The target is a rhodanese domain-containing protein from Candidatus Pelagibacterales, possibly a single domain of it: MSEIFNIPSEKIKDFLNDNSNSVVLDVRTEEEWNGVGRPDAESLNSKTLFISLLLGPDRKKNENFVKEFLDKKISKKDNVLIICRSGVRSMAAAKLLQEQGYKNLINISDGFEGNPATGEGWKKSNLPCK

The starting design is a 94-residue minibinder: SRELRRFKERLLRELDRLQREAKRKYPELAKFIDRVMDGLKGIVEDPYVTVERLEKVESFLRELGEILRRGPGEVSAEELERRIRRRVNEIYNQ

In silico complex, binder last:
Amino acid sequence: MSEIFNIPSEKIKDFLNDNSNSVVLDVRTEEEWNGVGRPDAESLNSKTLFISLLLGPDRKKNENFVKEFLDKKISKKDNVLIICRSGVRSMAAAKLLQEQGYKNLINISDGFEGNPATGEGWKKSNLPCK
Amino acid sequence: SRELRRFKERLLRELDRLQREAKRKYPELAKFIDRVMDGLKGIVEDPYVTVERLEKVESFLRELGEILRRGPGEVSAEELERRIRRRVNEIYNQ
């Protein structure tokens, strides 16, 4: 069983620069994307994918999550950096993709809105947002 | 499950209670305490949170409660902040 690696947001620029075959997968809700903001990995010469793990106001599981990701045709050789608000949903998403044979799964552990112990997260780490 | 929902509800009540007490006893940490507690509430409310992570939150709240009972005469604001940062970082980095 391969290990899902945690990285904090402050290391993302270096990671993407060192690993050109990488995508960033944001698994937050549409309401969060529209209300809180979005990562912009394109500005770091990478790709951002937006596929919700939970849907709607009731936060129900997206039963199509895996299918939607597989439809993006991301190579199993690529690194998939997964982000949510605080690292919980993104770790769950990583485990679902691991079951599909993806082995280069990375959890952005401080999330979009940040780890209050460090004050860091995508939004507060001088990373591009849109 | 019903047991998980009750566990989450208890932790959320404890987070609210301890947030108010911590800010009252350490007012200079109020903004830091608010950020910490908002983050932990988000974790507890997450449908995908594991019981293991909830137990780490519970352990932190138990420690925080003990520190607050001793108060600023025994535990300085700087020491409280340092302990909170350590425990919260452990919760985030599973």

The site on the target combines a helix bearing V88, R89 and A92 with several loops, including those around L53–K61, R85–S86 and G114–T118. The binder meets it with helices 2 and 4, the loop after helix 2, R53 of helix 3 and its C-terminal tail. All structures and outcomes here are computational predictions, and no effect on binding has been measured experimentally.

## Variant 1: V49→A

Binder V49 lies in the loop after helix 2 and only grazes target V88. Trimming it to alanine ranks worse than the start, and the variant has no reliable placement on the target. So faint a contact does not explain the loss.

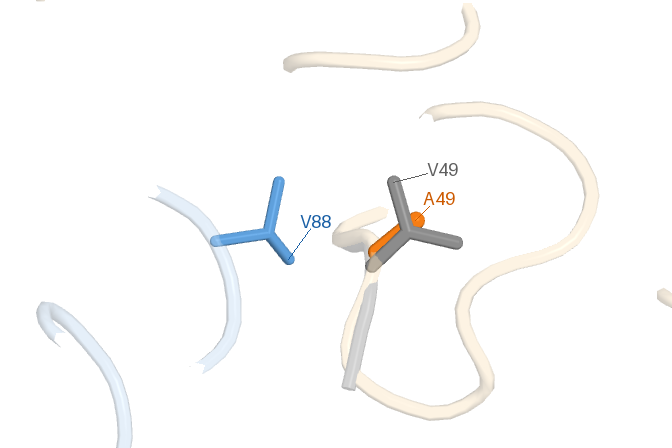
V49→A beside target V88, with the old side chain in gray, the new one in orange and the target in blue. In every panel, a dashed line is a polar contact in that particular model; the text goes by what most predictions agree on, which may be fewer bonds.

## Variant 2: D46→E and V49→A

The same alanine now comes with a swap at binder D46, a loop residue that rests against target V88 and forms a salt bridge with target R89. Predicted affinity increases, and the pair becomes the current lead.

E46 keeps both contacts and also packs against R89, while A49 still brushes target V88. Binder D38 loses its salt bridge to target R85. Since V49→A alone ranks worse, the gain points to glutamate, whose extra methylene probably lets it lie along the arginine while pairing with its charge.

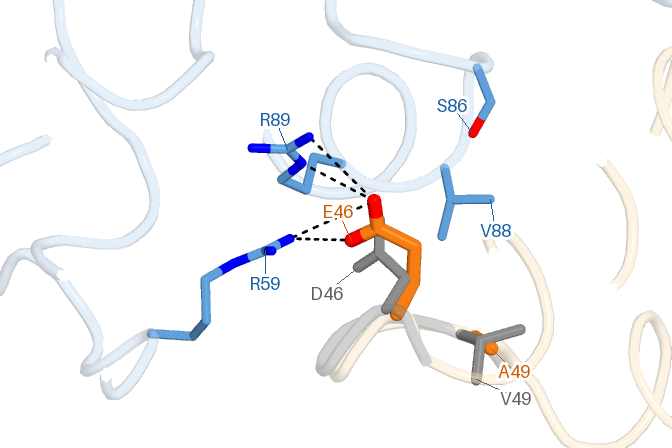
D46→E and V49→A with target R59, S86, V88 and R89.

## Variant 3: I43→Y and E46→Q

Binder I43, in helix 2, packs against target V88, and binder E46 pairs with target R89. This variant is predicted to bind far worse than the current lead, and its docking is uncertain. Tyrosine may be too bulky beside the valine, and neutral glutamine cannot form a salt bridge. Either could be responsible.

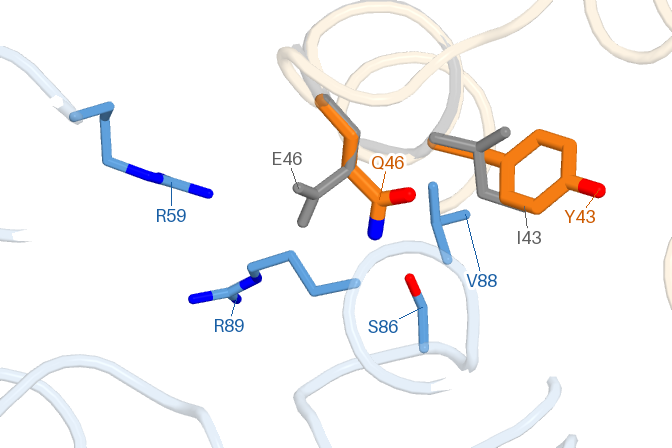
I43→Y and E46→Q laid onto the earlier design's pose, near target R59, S86, V88 and R89.

## Variant 4: I43→M

Here only the isoleucine against target V88 changes. The swap is expected to reduce affinity sharply, and no dependable binding mode emerges. Methionine is also hydrophobic, but it is longer, unbranched and more flexible, which suggests that this spot needs isoleucine's compact shape as well as its nonpolar character.

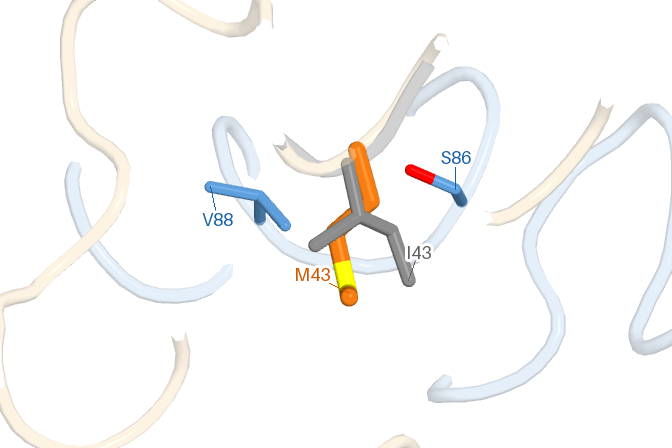
I43→M laid onto the earlier design's pose, next to target S86 and V88.

## Variant 5: G39→A

Binder G39, in helix 2, has no lasting contact with the target. With alanine there the design ranks better and takes over as the current lead.

The new methyl group packs against target P116, whose ring offers a small nonpolar surface. Alanine also favors a helix more than glycine does, so the gain may come from both added packing and a steadier helix 2.

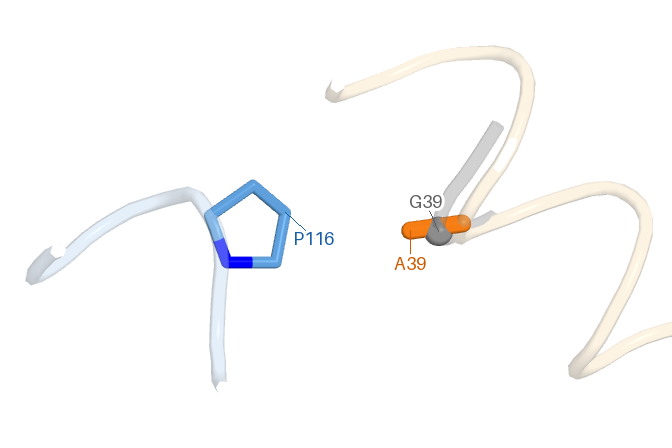
G39→A facing target P116.

## Variant 6: R85→L

Binder R85, in helix 4, lies against target A117 and hydrogen-bonds to its backbone. Leucine is predicted to destabilize the complex severely, leaving the binder's position unresolved. It keeps some nonpolar bulk but has neither arginine's reach nor a side-chain donor, so the lost backbone hydrogen bond is a likely cause.

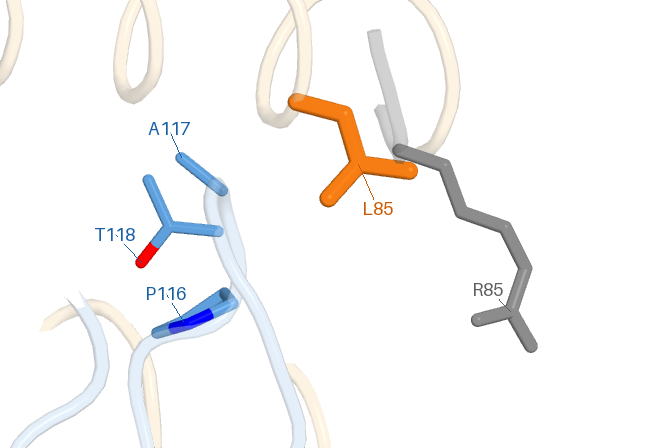
R85→L by target P116, A117 and T118.

## Variant 7: Y48→K and R85→Q

Binder Y48 sits in the loop and packs among target L53, L54, K61 and A92, while binder R85 holds target A117. Predicted affinity decreases steeply, with no trustworthy model of the complex.

Lysine replaces a broad ring with a thin chain and may bring like charge close to target K61. Glutamine can donate a hydrogen bond but may be too short to reach. The two effects cannot be separated here.

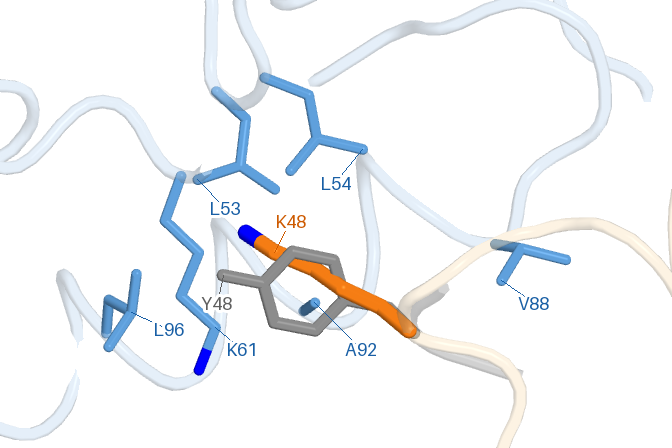
Y48→K laid onto the earlier design's pose, among target L53, L54, K61, V88, A92 and L96.

## Variant 8: E46→R and N89→V

In the current lead, binder E46 forms salt bridges with target R85 and R89, and binder N89, in helix 4, hydrogen-bonds to target N115. The variant ranks far worse and cannot be placed with confidence. An arginine among the target's arginines should be repelled, and valine has no polar group for N115, so both swaps are suspect.

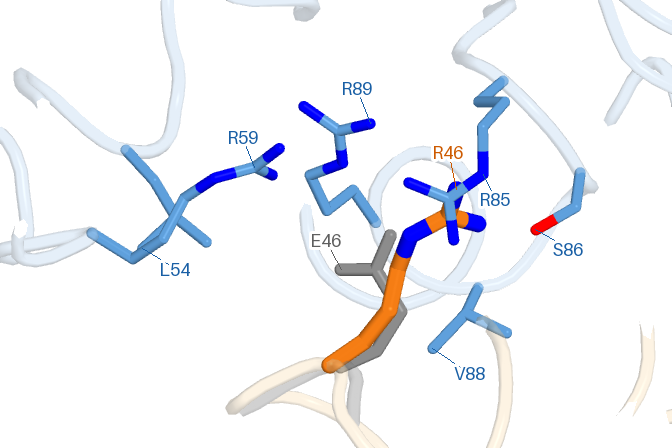
E46→R laid onto the earlier design's pose, with target L54, R59, R85, S86, V88 and R89.

## Variant 9: E46→Y and R53→L

Besides its salt bridges, binder E46 packs against target V88, as does binder R53 from helix 3. Together these swaps are expected to reduce affinity greatly, and the models give no clear arrangement. Tyrosine gives up the negative charge, and the shorter leucine may not cover the valine as arginine's long stem does. Neither swap is tested alone.

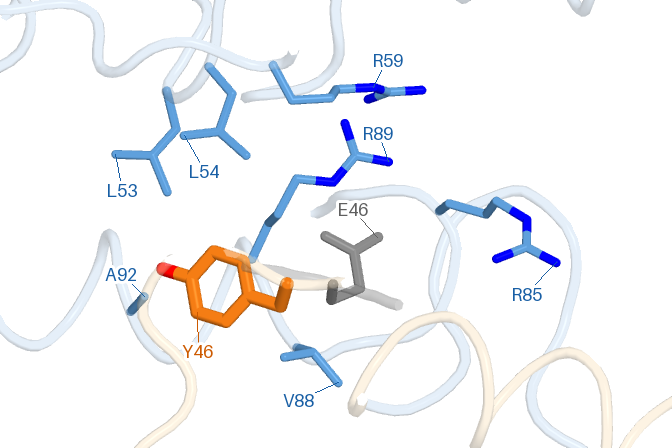
E46→Y near target L53, L54, R59, R85, V88, R89 and A92.

## Variant 10: I43→D and E46→Q

Binder I43 and E46 both touch target V88, with E46 also bridging to the nearby arginines. This combination is predicted to bind much worse and has no convincing docked structure. Net charge is unchanged, but the acid moves from a site beside arginines to one against a valine. That probably costs both a charge pair and nonpolar packing.

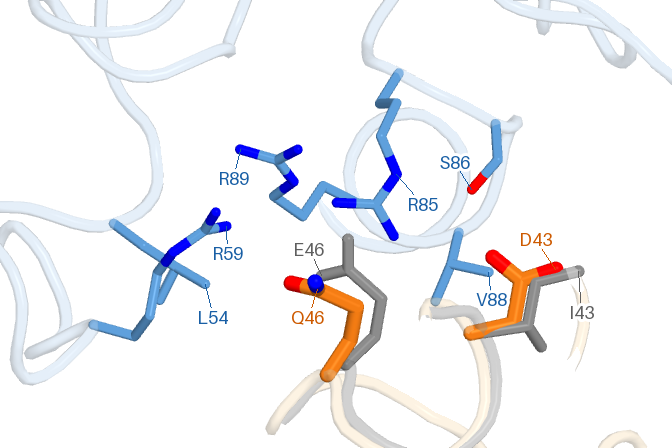
I43→D and E46→Q laid onto the earlier design's pose, by target L54, R59, R85, S86, V88 and R89.

## Variant 11: E46→K and R85→N

These swaps replace the binder's glutamate at target R85 and R89 and its arginine at target A117. A large decrease in predicted affinity follows, and the binding geometry is in doubt. Lysine reverses the charge facing a positive patch, while asparagine is likely too short for the A117 backbone. How much each contributes is unknown.

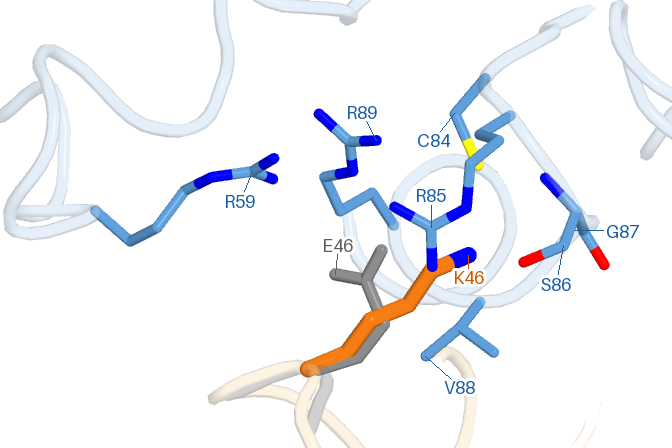
E46→K laid onto the earlier design's pose, alongside target R59, R85, S86, V88 and R89.

## Variant 12: D38→E

Binder D38, in helix 2, pairs with target R85 in the starting design but has no persistent partner in the current lead. Glutamate leaves the ranking about the same, and the swap is not kept. E38 finds no regular contact either, so the added length seems to matter little here.

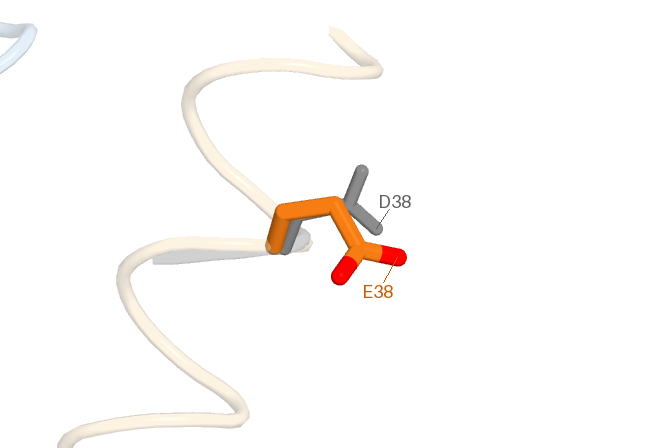
D38→E, with no target residue close enough to be drawn.

## Variant 13: E46→Y and Y92→L

Binder E46 pairs with the target's arginines, and binder Y92, in helix 4, spreads across target S86, N115 and P116. The variant is predicted to destabilize the complex heavily, and no firm placement is found. Leucine lacks the flat ring that suits packing on a proline, but the salt bridges at binder position 46 go too, so Y92's own importance stays uncertain.

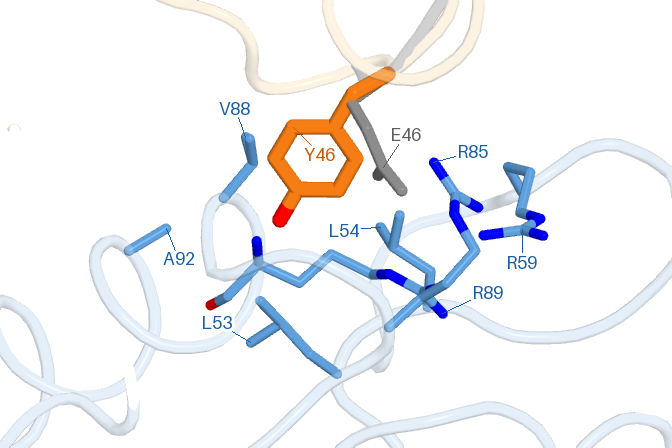
E46→Y laid onto the earlier design's pose, near target L53, L54, R59, R85, V88, R89 and A92.

## Variant 14: Y48→V

This swap changes only the binder tyrosine set among target L53, L54, K61 and A92. The design ranks far worse, without a credible bound orientation. Valine is nonpolar but probably too small to span the patch. Like the lysine in variant 7, it lacks the broad face of an aromatic ring.

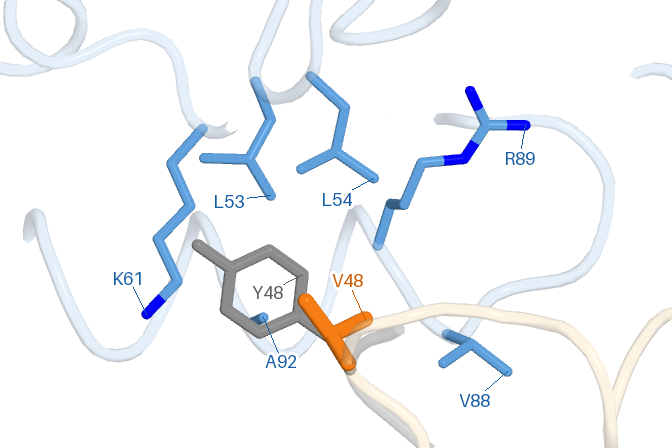
Y48→V laid onto the earlier design's pose, among target L53, L54, K61, V88, R89 and A92.

## Variant 15: F32→L and A39→S

Both binder residues are in helix 2, where F32 skims target P116 and A39 packs against it. Predicted affinity decreases by a wide margin, and the complex is poorly defined. Serine puts a hydroxyl at a nonpolar contact, and losing the phenylalanine might disturb the binder's own packing. The contacts do not settle which matters more.

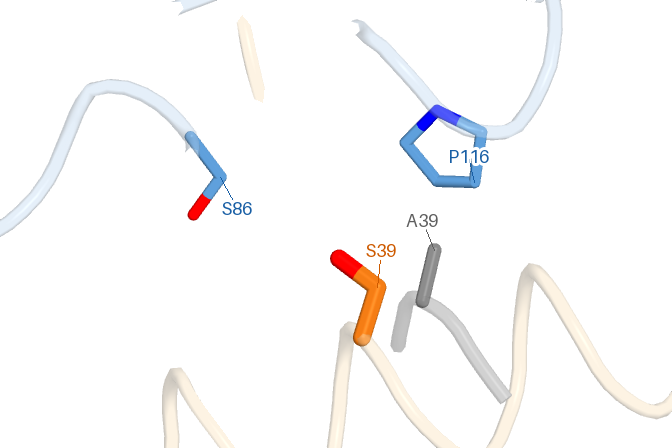
A39→S near target S86 and P116.

## Variant 16: R53→A and N89→M

Binder R53 leans on target V88, and binder N89 hydrogen-bonds to target N115. With both replaced, the design is predicted to bind far worse.

A53 no longer holds a contact with the target, and M89 packs against target A117 and T118 in place of the hydrogen bond. Elsewhere, binder R35 comes to rest on target P116, and binder N93 loses its hydrogen bond to target S109. The new packing apparently cannot make up for the losses, though neither swap can be singled out.

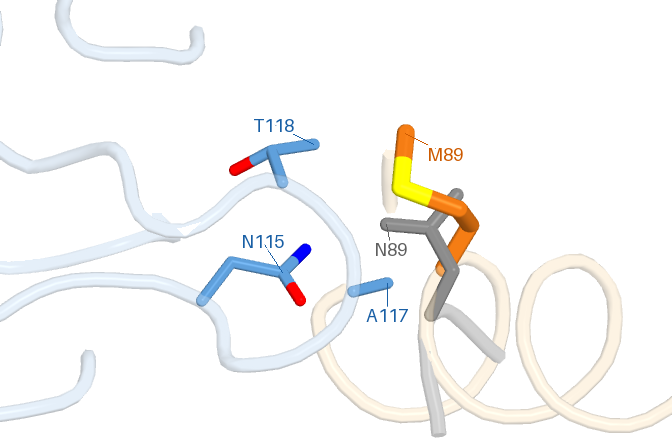
N89→M with target N115, A117 and T118.

## Variant 17: R35→L and E81→D

Binder R35, in helix 2, makes only glancing contact with target P116, and binder E81, in helix 4, has no consistent target partner. The pair is expected to enhance affinity and becomes the current lead.

L35 touches P116 just as lightly, and D81 remains without a partner. The contacts do not account for the gain, and it cannot be assigned to either swap.

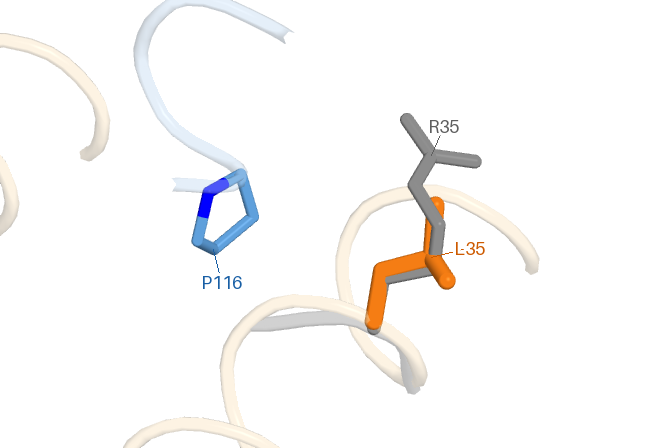
R35→L near target P116.

## The final design

Variant 17 is the best overall. It carries R35→L, G39→A, D46→E, V49→A and E81→D, and ranks far better than the start, with a confidently predicted interface.

Final sequence: SRELRRFKERLLRELDRLQREAKRKYPELAKFIDLVMDALKGIVEEPYATVERLEKVESFLRELGEILRRGPGEVSAEELDRRIRRRVNEIYNQ

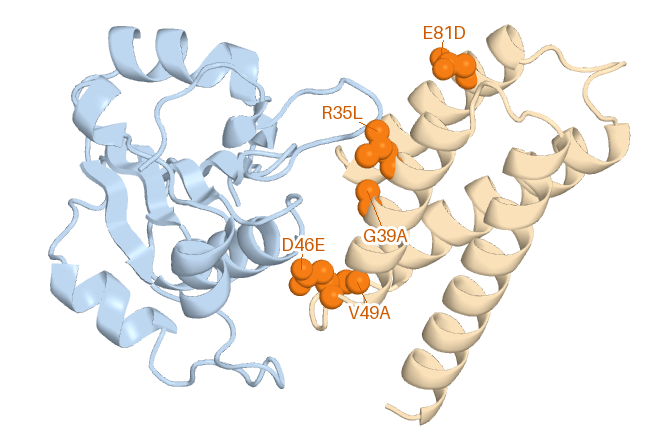
The final complex, with the target in pale blue, the binder in pale orange and the side chains that differ from the start as orange spheres.

## What this target wants

Around the target's helix, the predictions favor a compact, branched hydrophobe at binder position 43 against target V88, with binder R53 alongside. They favor glutamate at binder position 46, which in the final model bridges to target R59 and R89. Binder position 48 wants a large ring over target L53, L54, K61 and A92, with binder P47 also resting on L54.

At the target's G114–T118 loop, they favor small to medium nonpolar side chains around P116, supplied by binder V36, A39 and V88, and a long donor, binder R85, for the backbone of A117. The final model also has binder Y92 packing on this loop and hydrogen-bonding to the backbone of target G114, while binder N89 and N93 bond to target N115 and S109.

Single swaps argue most directly against methionine at binder position 43, valine at 48 and leucine at 85. Neutral or positive residues at 46, and replacing R53, N89 or Y92, also look best avoided, although that evidence comes only from paired swaps.